Tuning a helical minibinder against mycothiol acetyltransferase

A tyrosine on a short loop between helices marked the binding site on the target, a mycothiol acetyltransferase from Bacteroidales (possibly one domain of it). The binder was a helical miniprotein of 81 residues. All structures and effects on binding described here were computed, and none was tested experimentally.

Target sequence: MINQLSIRELLPQEFPLMEEFMYESIHQPDPQNPYPKEVIYYPQVKIYWDNWGQERDDYCLVALVENRVAGAVWIRTFKGELRGFGYVDEQTPEVAIGLHEAYRNQGIGTQMMHQIINHMKEKGFRQVSLSITKGNPAIRLYERLGFKTIEENSEDFIMLMQLL

Starting binder: MTIREARKRAFFILLEILRIVRAGDGPGYEEVLRDAEKMQEYIDGSSSKKVSLKDLEEALEAMRELLERAKKKFEEKKEEQ

Predicted starting complex, target first:
Amino acid sequence: MINQLSIRELLPQEFPLMEEFMYESIHQPDPQNPYPKEVIYYPQVKIYWDNWGQERDDYCLVALVENRVAGAVWIRTFKGELRGFGYVDEQTPEVAIGLHEAYRNQGIGTQMMHQIINHMKEKGFRQVSLSITKGNPAIRLYERLGFKTIEENSEDFIMLMQLL
Amino acid sequence: MTIREARKRAFFILLEILRIVRAGDGPGYEEVLRDAEKMQEYIDGSSSKKVSLKDLEEALEAMRELLERAKKKFEEKKEEQ
């Protein structure tokens, strides 16, 4: 039950929470044998949250339920040699979303996605991409929002949504 | 197979090795993880280097072999309990 949901931009003093959000965004294929938290420090994952606020397009919305942080949705646009798993090009941000388990499947993720999509439309982004691990049920949410699969790999799909 | 696909496949293997290593104990686990991390660095550095697709495929096979070694050690530990 969602009694008081608010969604707002992440505050600078809250930037350290990006580590927690990143970990919560990682799909756990076996919840009883989770990936250890240190996975977020491998370069392939760290690029999604490291030095938050210093990339041009960095934008993060946090969801609060009764003043408790429930999760976040964020975008980053990658340049250079190390790129996200859902990378398309330097003009296309990737979006990531993480929710604490207690707040999942209550419509919060959908509301966060709507708001960050609206932000990207207002900023004039043409499209947004993401990588989703096969078996992750969130794929149905992304399809309903308008994301389409543009690439299938052995372990994941890359999905893309047109914004213009 | 592309360099990008090779990087993704290697990283998923590394994550599985990491889960096993952190769940287990005993000698040899740290070596398997260290070797897997070095192979991942090799694969990650190949995008701007003259690394052939054949070299990437060989590196991926080495990663798979490391995963099987970790799994075997883990299964041996469970049977001793």

That tyrosine, target Y42, met F11 and L14 of the binder's first helix and E37 of its second. Each variant was made from the best design so far and compared with it. Below, residues belong to the binder unless marked as the target's.

1. The changes were E to Q at position 5, which grazed target N153 and S154, and L to K at position 15, which rested on target Y35 and V39. Carrying both, the modeled complex appeared more stable than the starting one, and they were kept. Q5 hydrogen-bonded to target N153, K15 preserved the leucine's contacts, and E16 settled against target Y35. Lysine's hydrocarbon stem probably stood in for leucine, though either change could explain the gain.

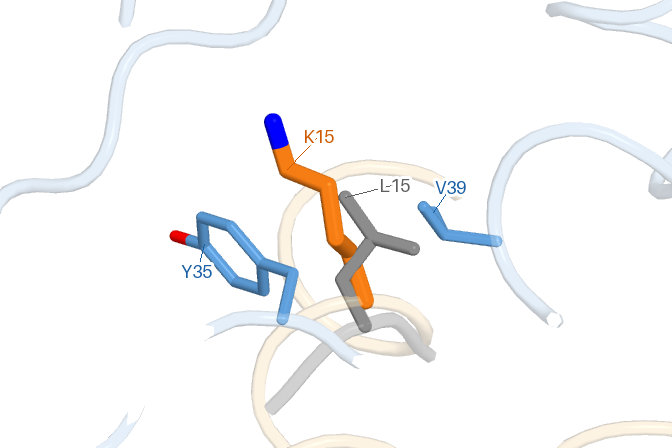
L to K at position 15 beside target Y35 and V39, with the old side chain gray, the new one orange and target residues blue. Each close-up shows one of several predicted models, with close polar atoms joined by dashes; the text follows the consensus of the predictions, so the two can differ.

2. This variant combined R to I at position 9, L to Y at 14, K to Q at 15 and E to F at 37. R9 had brushed target S154 and E155, K15 lay on target Y35 and V39, and L14 and E37 met target Y42. With these in place, predicted binding was far weaker. No reliable pose emerged, so the cause remained unclear.

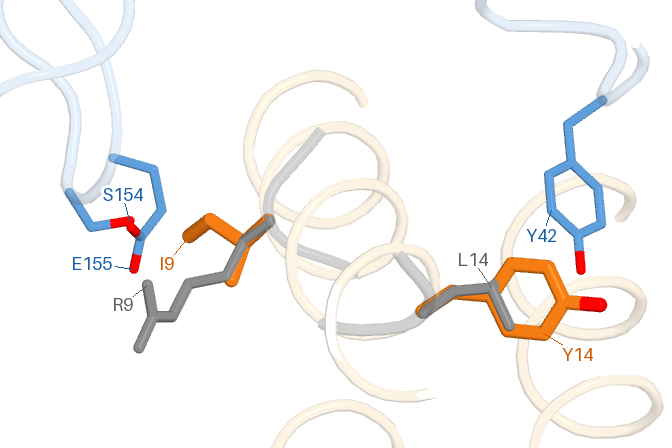
R to I at position 9 and L to Y at 14, overlaid on the earlier pose, with target Y42, S154 and E155.

3. R to I at position 4 came with L to A at 18. R4 had formed a salt bridge with target E151 and hydrogen bonds to the target backbone at F85 and Y87, while L18 covered target P36, E38 and V39. The pair was predicted to underperform the best design so far. I4 touched only target R83, A18 reached only target P36, and R22 lost its salt bridge to target E38. Lost polar bonds and thinner packing were both plausible causes.

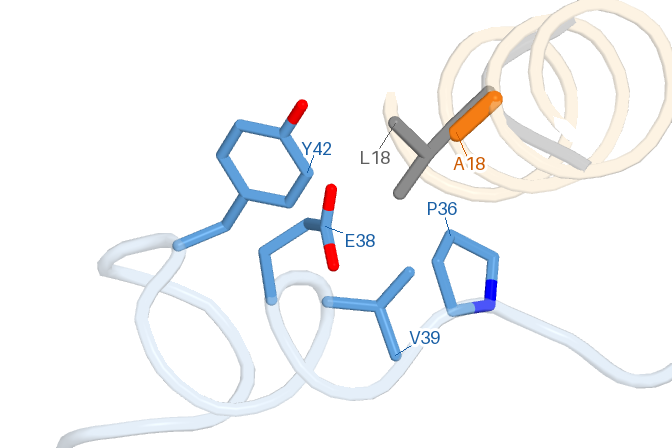
L to A at position 18, with target P36, E38, V39 and Y42.

4. K to I at position 8 was paired with L to G at 18. K8 had bonded to the backbone of target F85 and paired with target D156, and L18 sat against target P36, E38 and V39. Our model suggested that the changes greatly hindered recognition. The binder could not be placed with confidence. Isoleucine cannot form a salt bridge and glycine tends to destabilize helices, so either might have contributed.

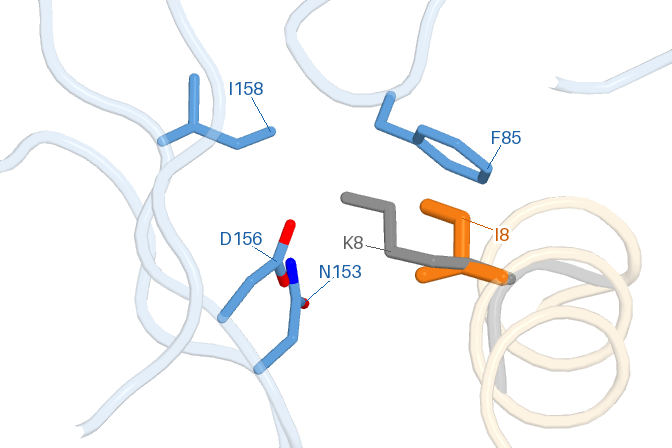
K to I at position 8, overlaid on the earlier pose, with target F85, N153, D156 and I158.

5. The first helix received L to K at position 14, L to I at 18, and R to K at both 19 and 22. The old residues lined the target from N33 to Y42, with R19 bonded to the backbone of target N33 and R22 paired with target E38. Carrying these changes, the modeled complex appeared far less stable. The lysines at 19 and 22 kept some packing but neither polar bond, suggesting that positive charge alone did not replace arginine's reach and branched tip.

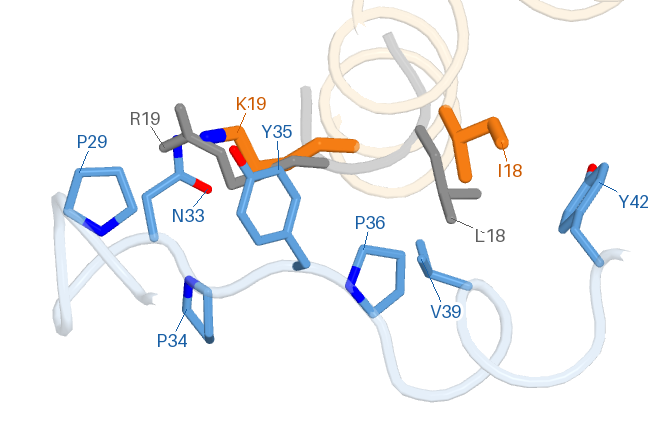
R to K at position 19 and L to I at 18, with target P29, N33, P34, Y35, P36, V39 and Y42.

6. F to L at position 12 accompanied R to F at 19. F12 had leaned on target E155 and D156, and R19 on target N33, P34 and Y35. With both in place, computed binding was much weaker. L12 retained only target E155, while F19 touched target N33 and P36 without the backbone hydrogen bond. A phenyl ring has no donor for that bond, which may have been part of the cost.

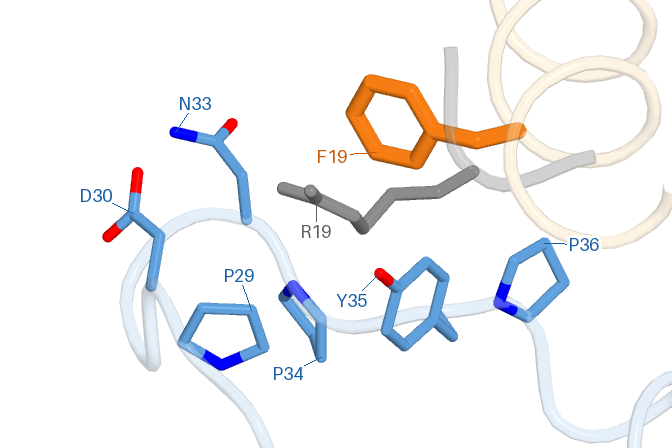
R to F at position 19, with target N33, P34, Y35 and P36.

7. The changes were L to Q at position 18, over target P36, E38 and V39, and E to V at 37, which had hydrogen-bonded to target Y42. In the prediction, this set fell far behind the best design so far. Q18 gained a hydrogen bond to target Y42 but left target E38 and V39, and V37 made no lasting contact. The new bond apparently could not repay those losses.

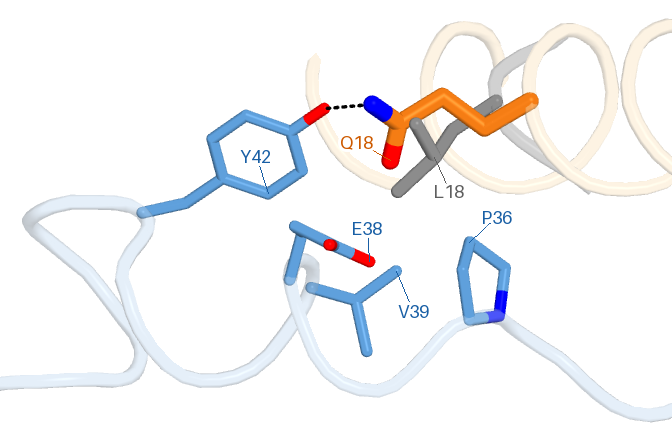
L to Q at position 18, with target P36, E38, V39 and Y42.

8. This variant joined L to M at position 14, L to I at 18, R to K at 22 and A to M at 23. L14 had touched target Y42, L18 and R22 shared target P36 and E38, and A23 skimmed target N33. Our model suggested that recognition suffered greatly. M23 now rested on target N33, but K22 made no salt bridge to target E38, and E37 let go of target Y42. The added packing seemed a poor trade for these polar links.

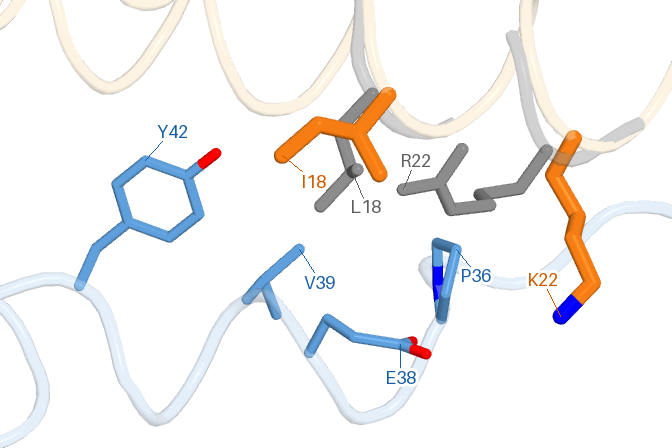
L to I at position 18 and R to K at 22, with target P36, E38, V39 and Y42.

9. K to S at position 15 and L to E at 18 replaced residues that together covered target Y35, P36, E38 and V39. Carrying them, the modeled complex appeared much less stable. Neither new residue reached target V39. E18 hydrogen-bonded to target Y42 but sat close to the likewise negative target E38, so repulsion probably compounded the lost packing.

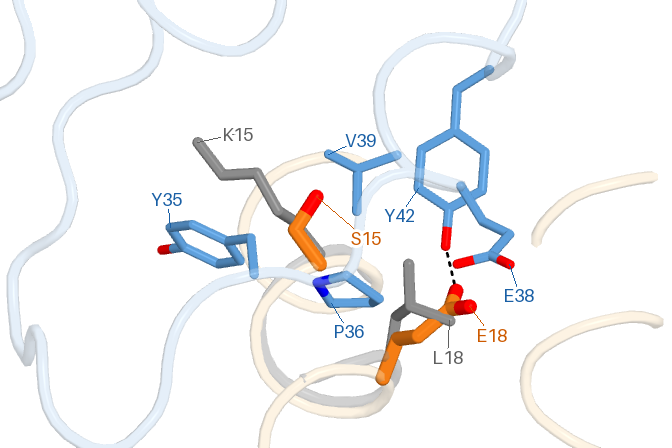
L to E at position 18 and K to S at 15, with target Y35, P36, E38, V39 and Y42.

10. K to R at position 8 came with E to D at 37. K8 had engaged target F85 and D156, and E37 target Y42. With these in place, predicted binding was weaker. Both new residues kept the polar bonds, but R8 shifted its packing from target D156 to N153, D37 no longer lay against target Y42, and Q5 lost its bond to target N153. Fit seemed to matter even with charge conserved.

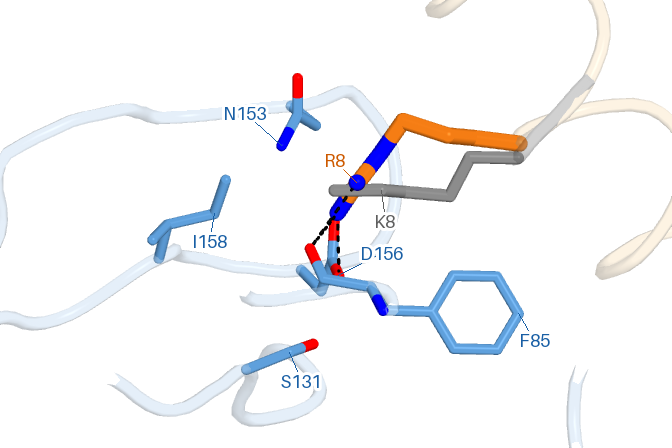
K to R at position 8, with target F85, S131, N153, D156 and I158.

11. R to V at position 9 was combined with R to K at 19. R9 had scarcely reached target S154 and E155, whereas R19 lay along target N33, P34 and Y35. The pair was predicted to underperform by a wide margin. No dependable pose was available to explain why, although lysine at 19 had also featured in variant 5.

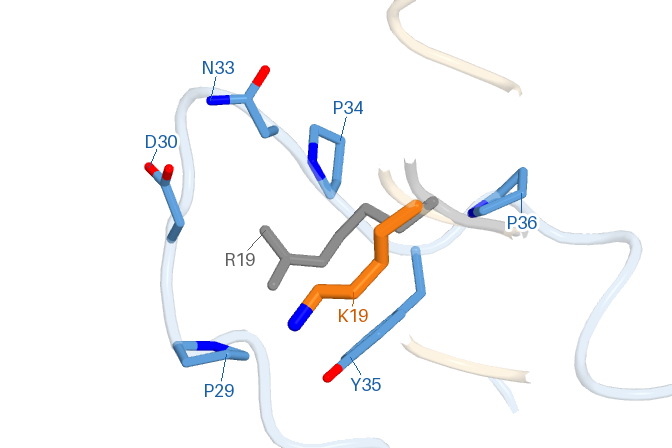
R to K at position 19, overlaid on the earlier pose, with target N33, P34, Y35 and P36.

12. The changes were F to V at position 11, L to I at 18, R to H at 19 and E to R at 37. F11 had nestled among target Y42, Q44, V45 and F85, and the others met the target between N33 and Y42. Our model suggested that the set severely hindered recognition. The binder's placement was uncertain, and no single change could be blamed.

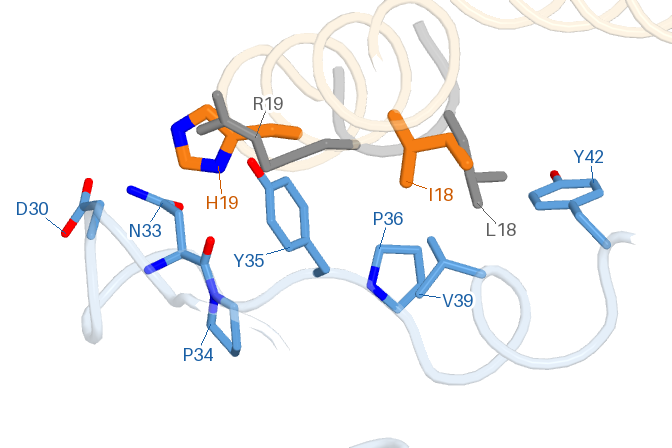
R to H at position 19 and L to I at 18, with target N33, P34, Y35, P36, V39 and Y42.

13. R to H at position 4 came with K to E at 77. R4 had bonded to target F85, Y87 and E151, while K77, on the third helix, had no stable contact. Carrying both, the modeled complex appeared more stable, and this became the best design so far. H4 lay against target R83 and hydrogen-bonded to the backbone of target G84, while E77 stayed out of the interface. A compact polar ring may have suited this loop, though an indirect effect of E77 remained possible.

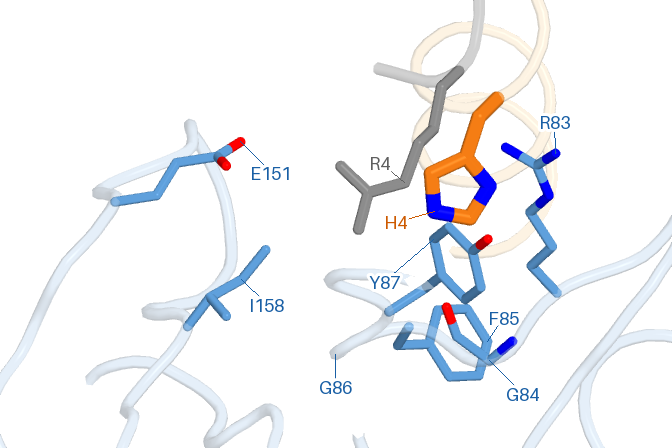
R to H at position 4, with target R83, G84, F85, Y87 and E151.

14. R to K at position 7 and S to A at 47 replaced residues that hydrogen-bonded to target E81, with R7 also forming a salt bridge. With these in place, predicted binding was about the same, and the variant was not adopted. Both new residues only grazed target E81, while Q5 gained bonds to target E151 and N153. Either the old links were worth little or the new ones offset their loss.

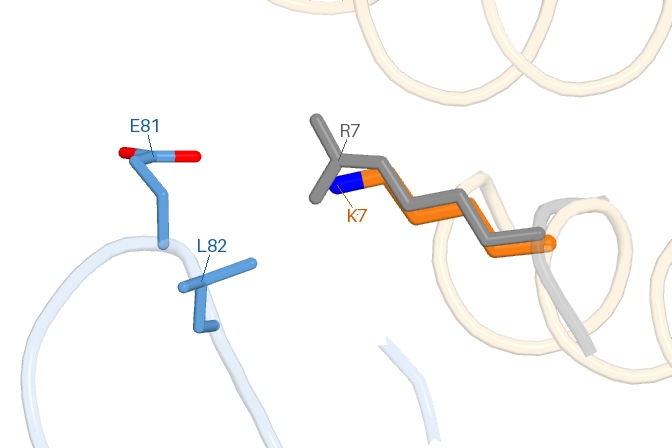
R to K at position 7, with target E81 and L82.

15. F to W at position 11 was paired with L to A at 14. F11 had contacted target V39, Y42, Q44, V45 and F85, and L14 target Y42. This set was computed to underperform the best design so far. W11 reached target I26 and bonded to the backbone of target V39, but left target Q44, and E37 lost its packing on target Y42. The larger ring may have displaced its neighbors, or alanine may have covered the tyrosine less well.

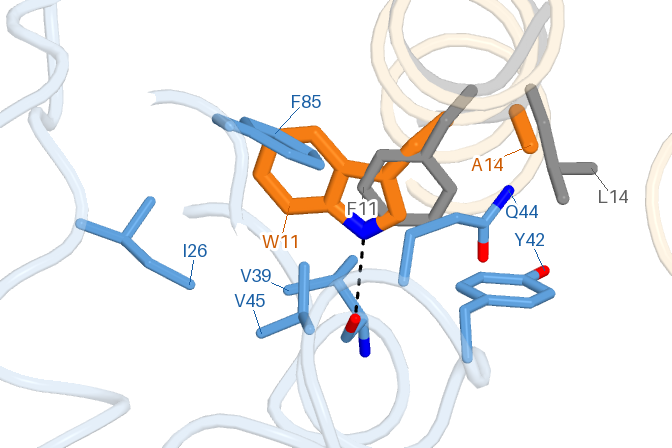
F to W at position 11 and L to A at 14, with target I26, V39, Y42, Q44, V45 and F85.

16. The changes were K to S at position 15, which lay on target Y35 and V39, and E to Y at 37, which bonded to target Y42. Our model suggested that they strongly hindered recognition. S15 and L18 both lost touch with target V39, and Y37 merely brushed target E38. Uncovering the valine and giving up the bond to the tyrosine probably both hurt.

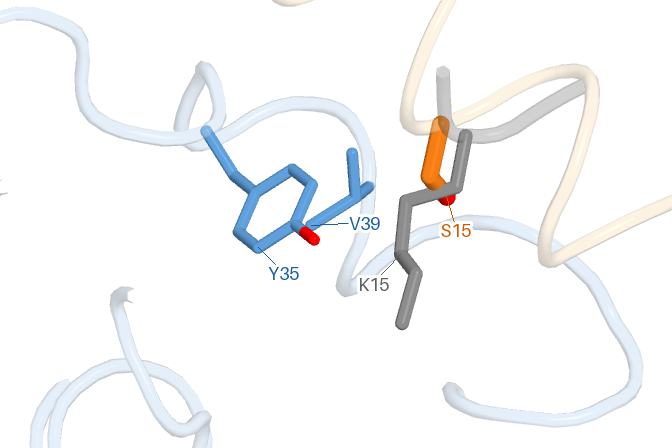
K to S at position 15, with target Y35 and V39.

17. This variant combined R to K at position 7, Q to N at 40, G to E at 45 and S to A at 47. R7 and S47 had bonded to target E81, Q40 rested on target Q44, and G45 had no lasting contact. Carrying all four, the modeled complex appeared more stable, and they were kept. N40 and the backbone of K7 hydrogen-bonded to target Q44, while D44 traded its own bond there for packing on target P43. Since the changes at 7 and 47 were neutral in variant 14, the gain probably involved N40, a helix steadied by replacing G45, or both.

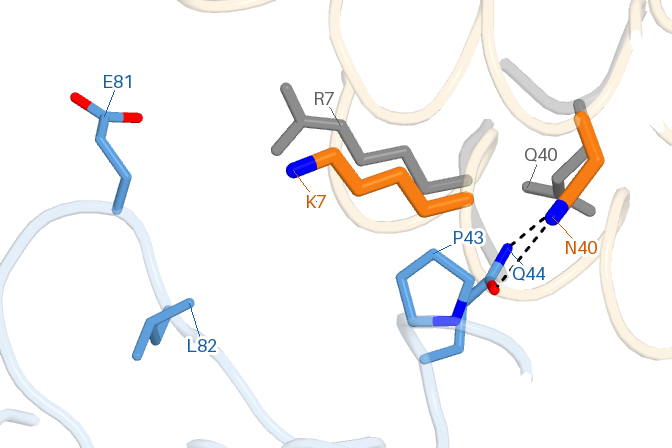
R to K at position 7 and Q to N at 40, with target P43, Q44, E81 and L82.

18. The changes were H to L at position 4, K to Q at 7, R to A at 22 and E to D at 37. The old residues had made polar links to target G84, Q44, E38 and Y42, respectively. With these in place, predicted binding was weaker. Q7 and D37 preserved their contacts, but L4 hardly reached the target and A22 lost the salt bridge, making positions 4 and 22 the likelier causes.

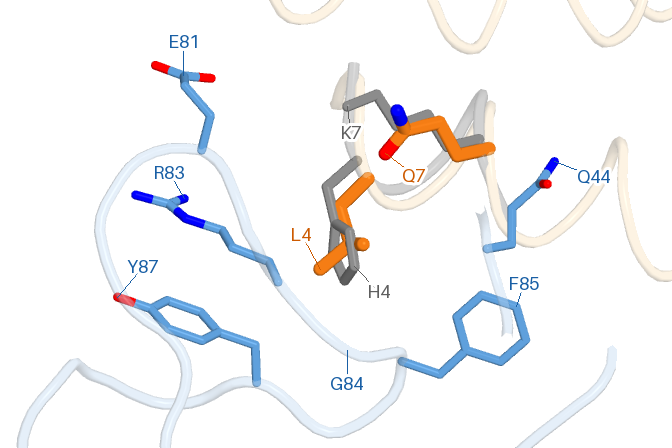
H to L at position 4 and K to Q at 7, with target Q44, E81, R83, G84, F85 and Y87.

The best design overall was variant 17, which carried H4, Q5, K7, K15, N40, E45, A47 and E77, accumulated through variants 1, 13 and 17. It was predicted to bind far better than the starting design, and its interface was modeled with confidence.

Final binder: MTIHQAKKRAFFILKEILRIVRAGDGPGYEEVLRDAEKMNEYIDESASKKVSLKDLEEALEAMRELLERAKKKFEEEKEEQ

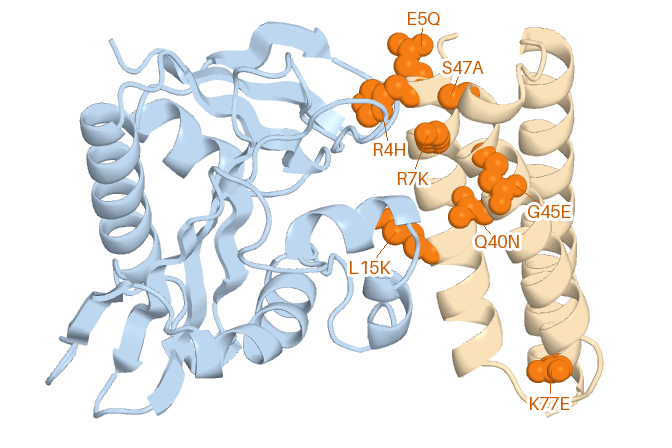
The whole final complex, with the target pale blue, the binder pale orange and side chains that differ from the start as orange spheres.

Because changes always came in groups, the preferences at single positions remained inferences. The predictions favored a hydrophobic center on the first helix: phenylalanine at 11 among target V39, Y42, V45 and F85, leucine at 14 on target Y42, and leucine at 18 over target P36 and V39. Beside these, they favored phenylalanine at 12 and a long side chain such as lysine at 15, against target Y35.

Around that center, the predictions favored polar groups of the proper reach: histidine at 4 for the backbone of target G84, lysine at 8 for target F85 and D156, arginine at 19 for the backbone of target N33, arginine at 22 for target E38, glutamate at 37 for target Y42, and possibly asparagine at 40 for target Q44. Bonds to target E81 appeared dispensable. The predictions disfavored variants with small, polar or acidic residues or even isoleucine at 18, serine at 15, aliphatic residues at 4, or hydrophobic residues at 37. Swaps that preserved charge at 8, 19, 22 and 37 also appeared only in variants predicted to bind less well.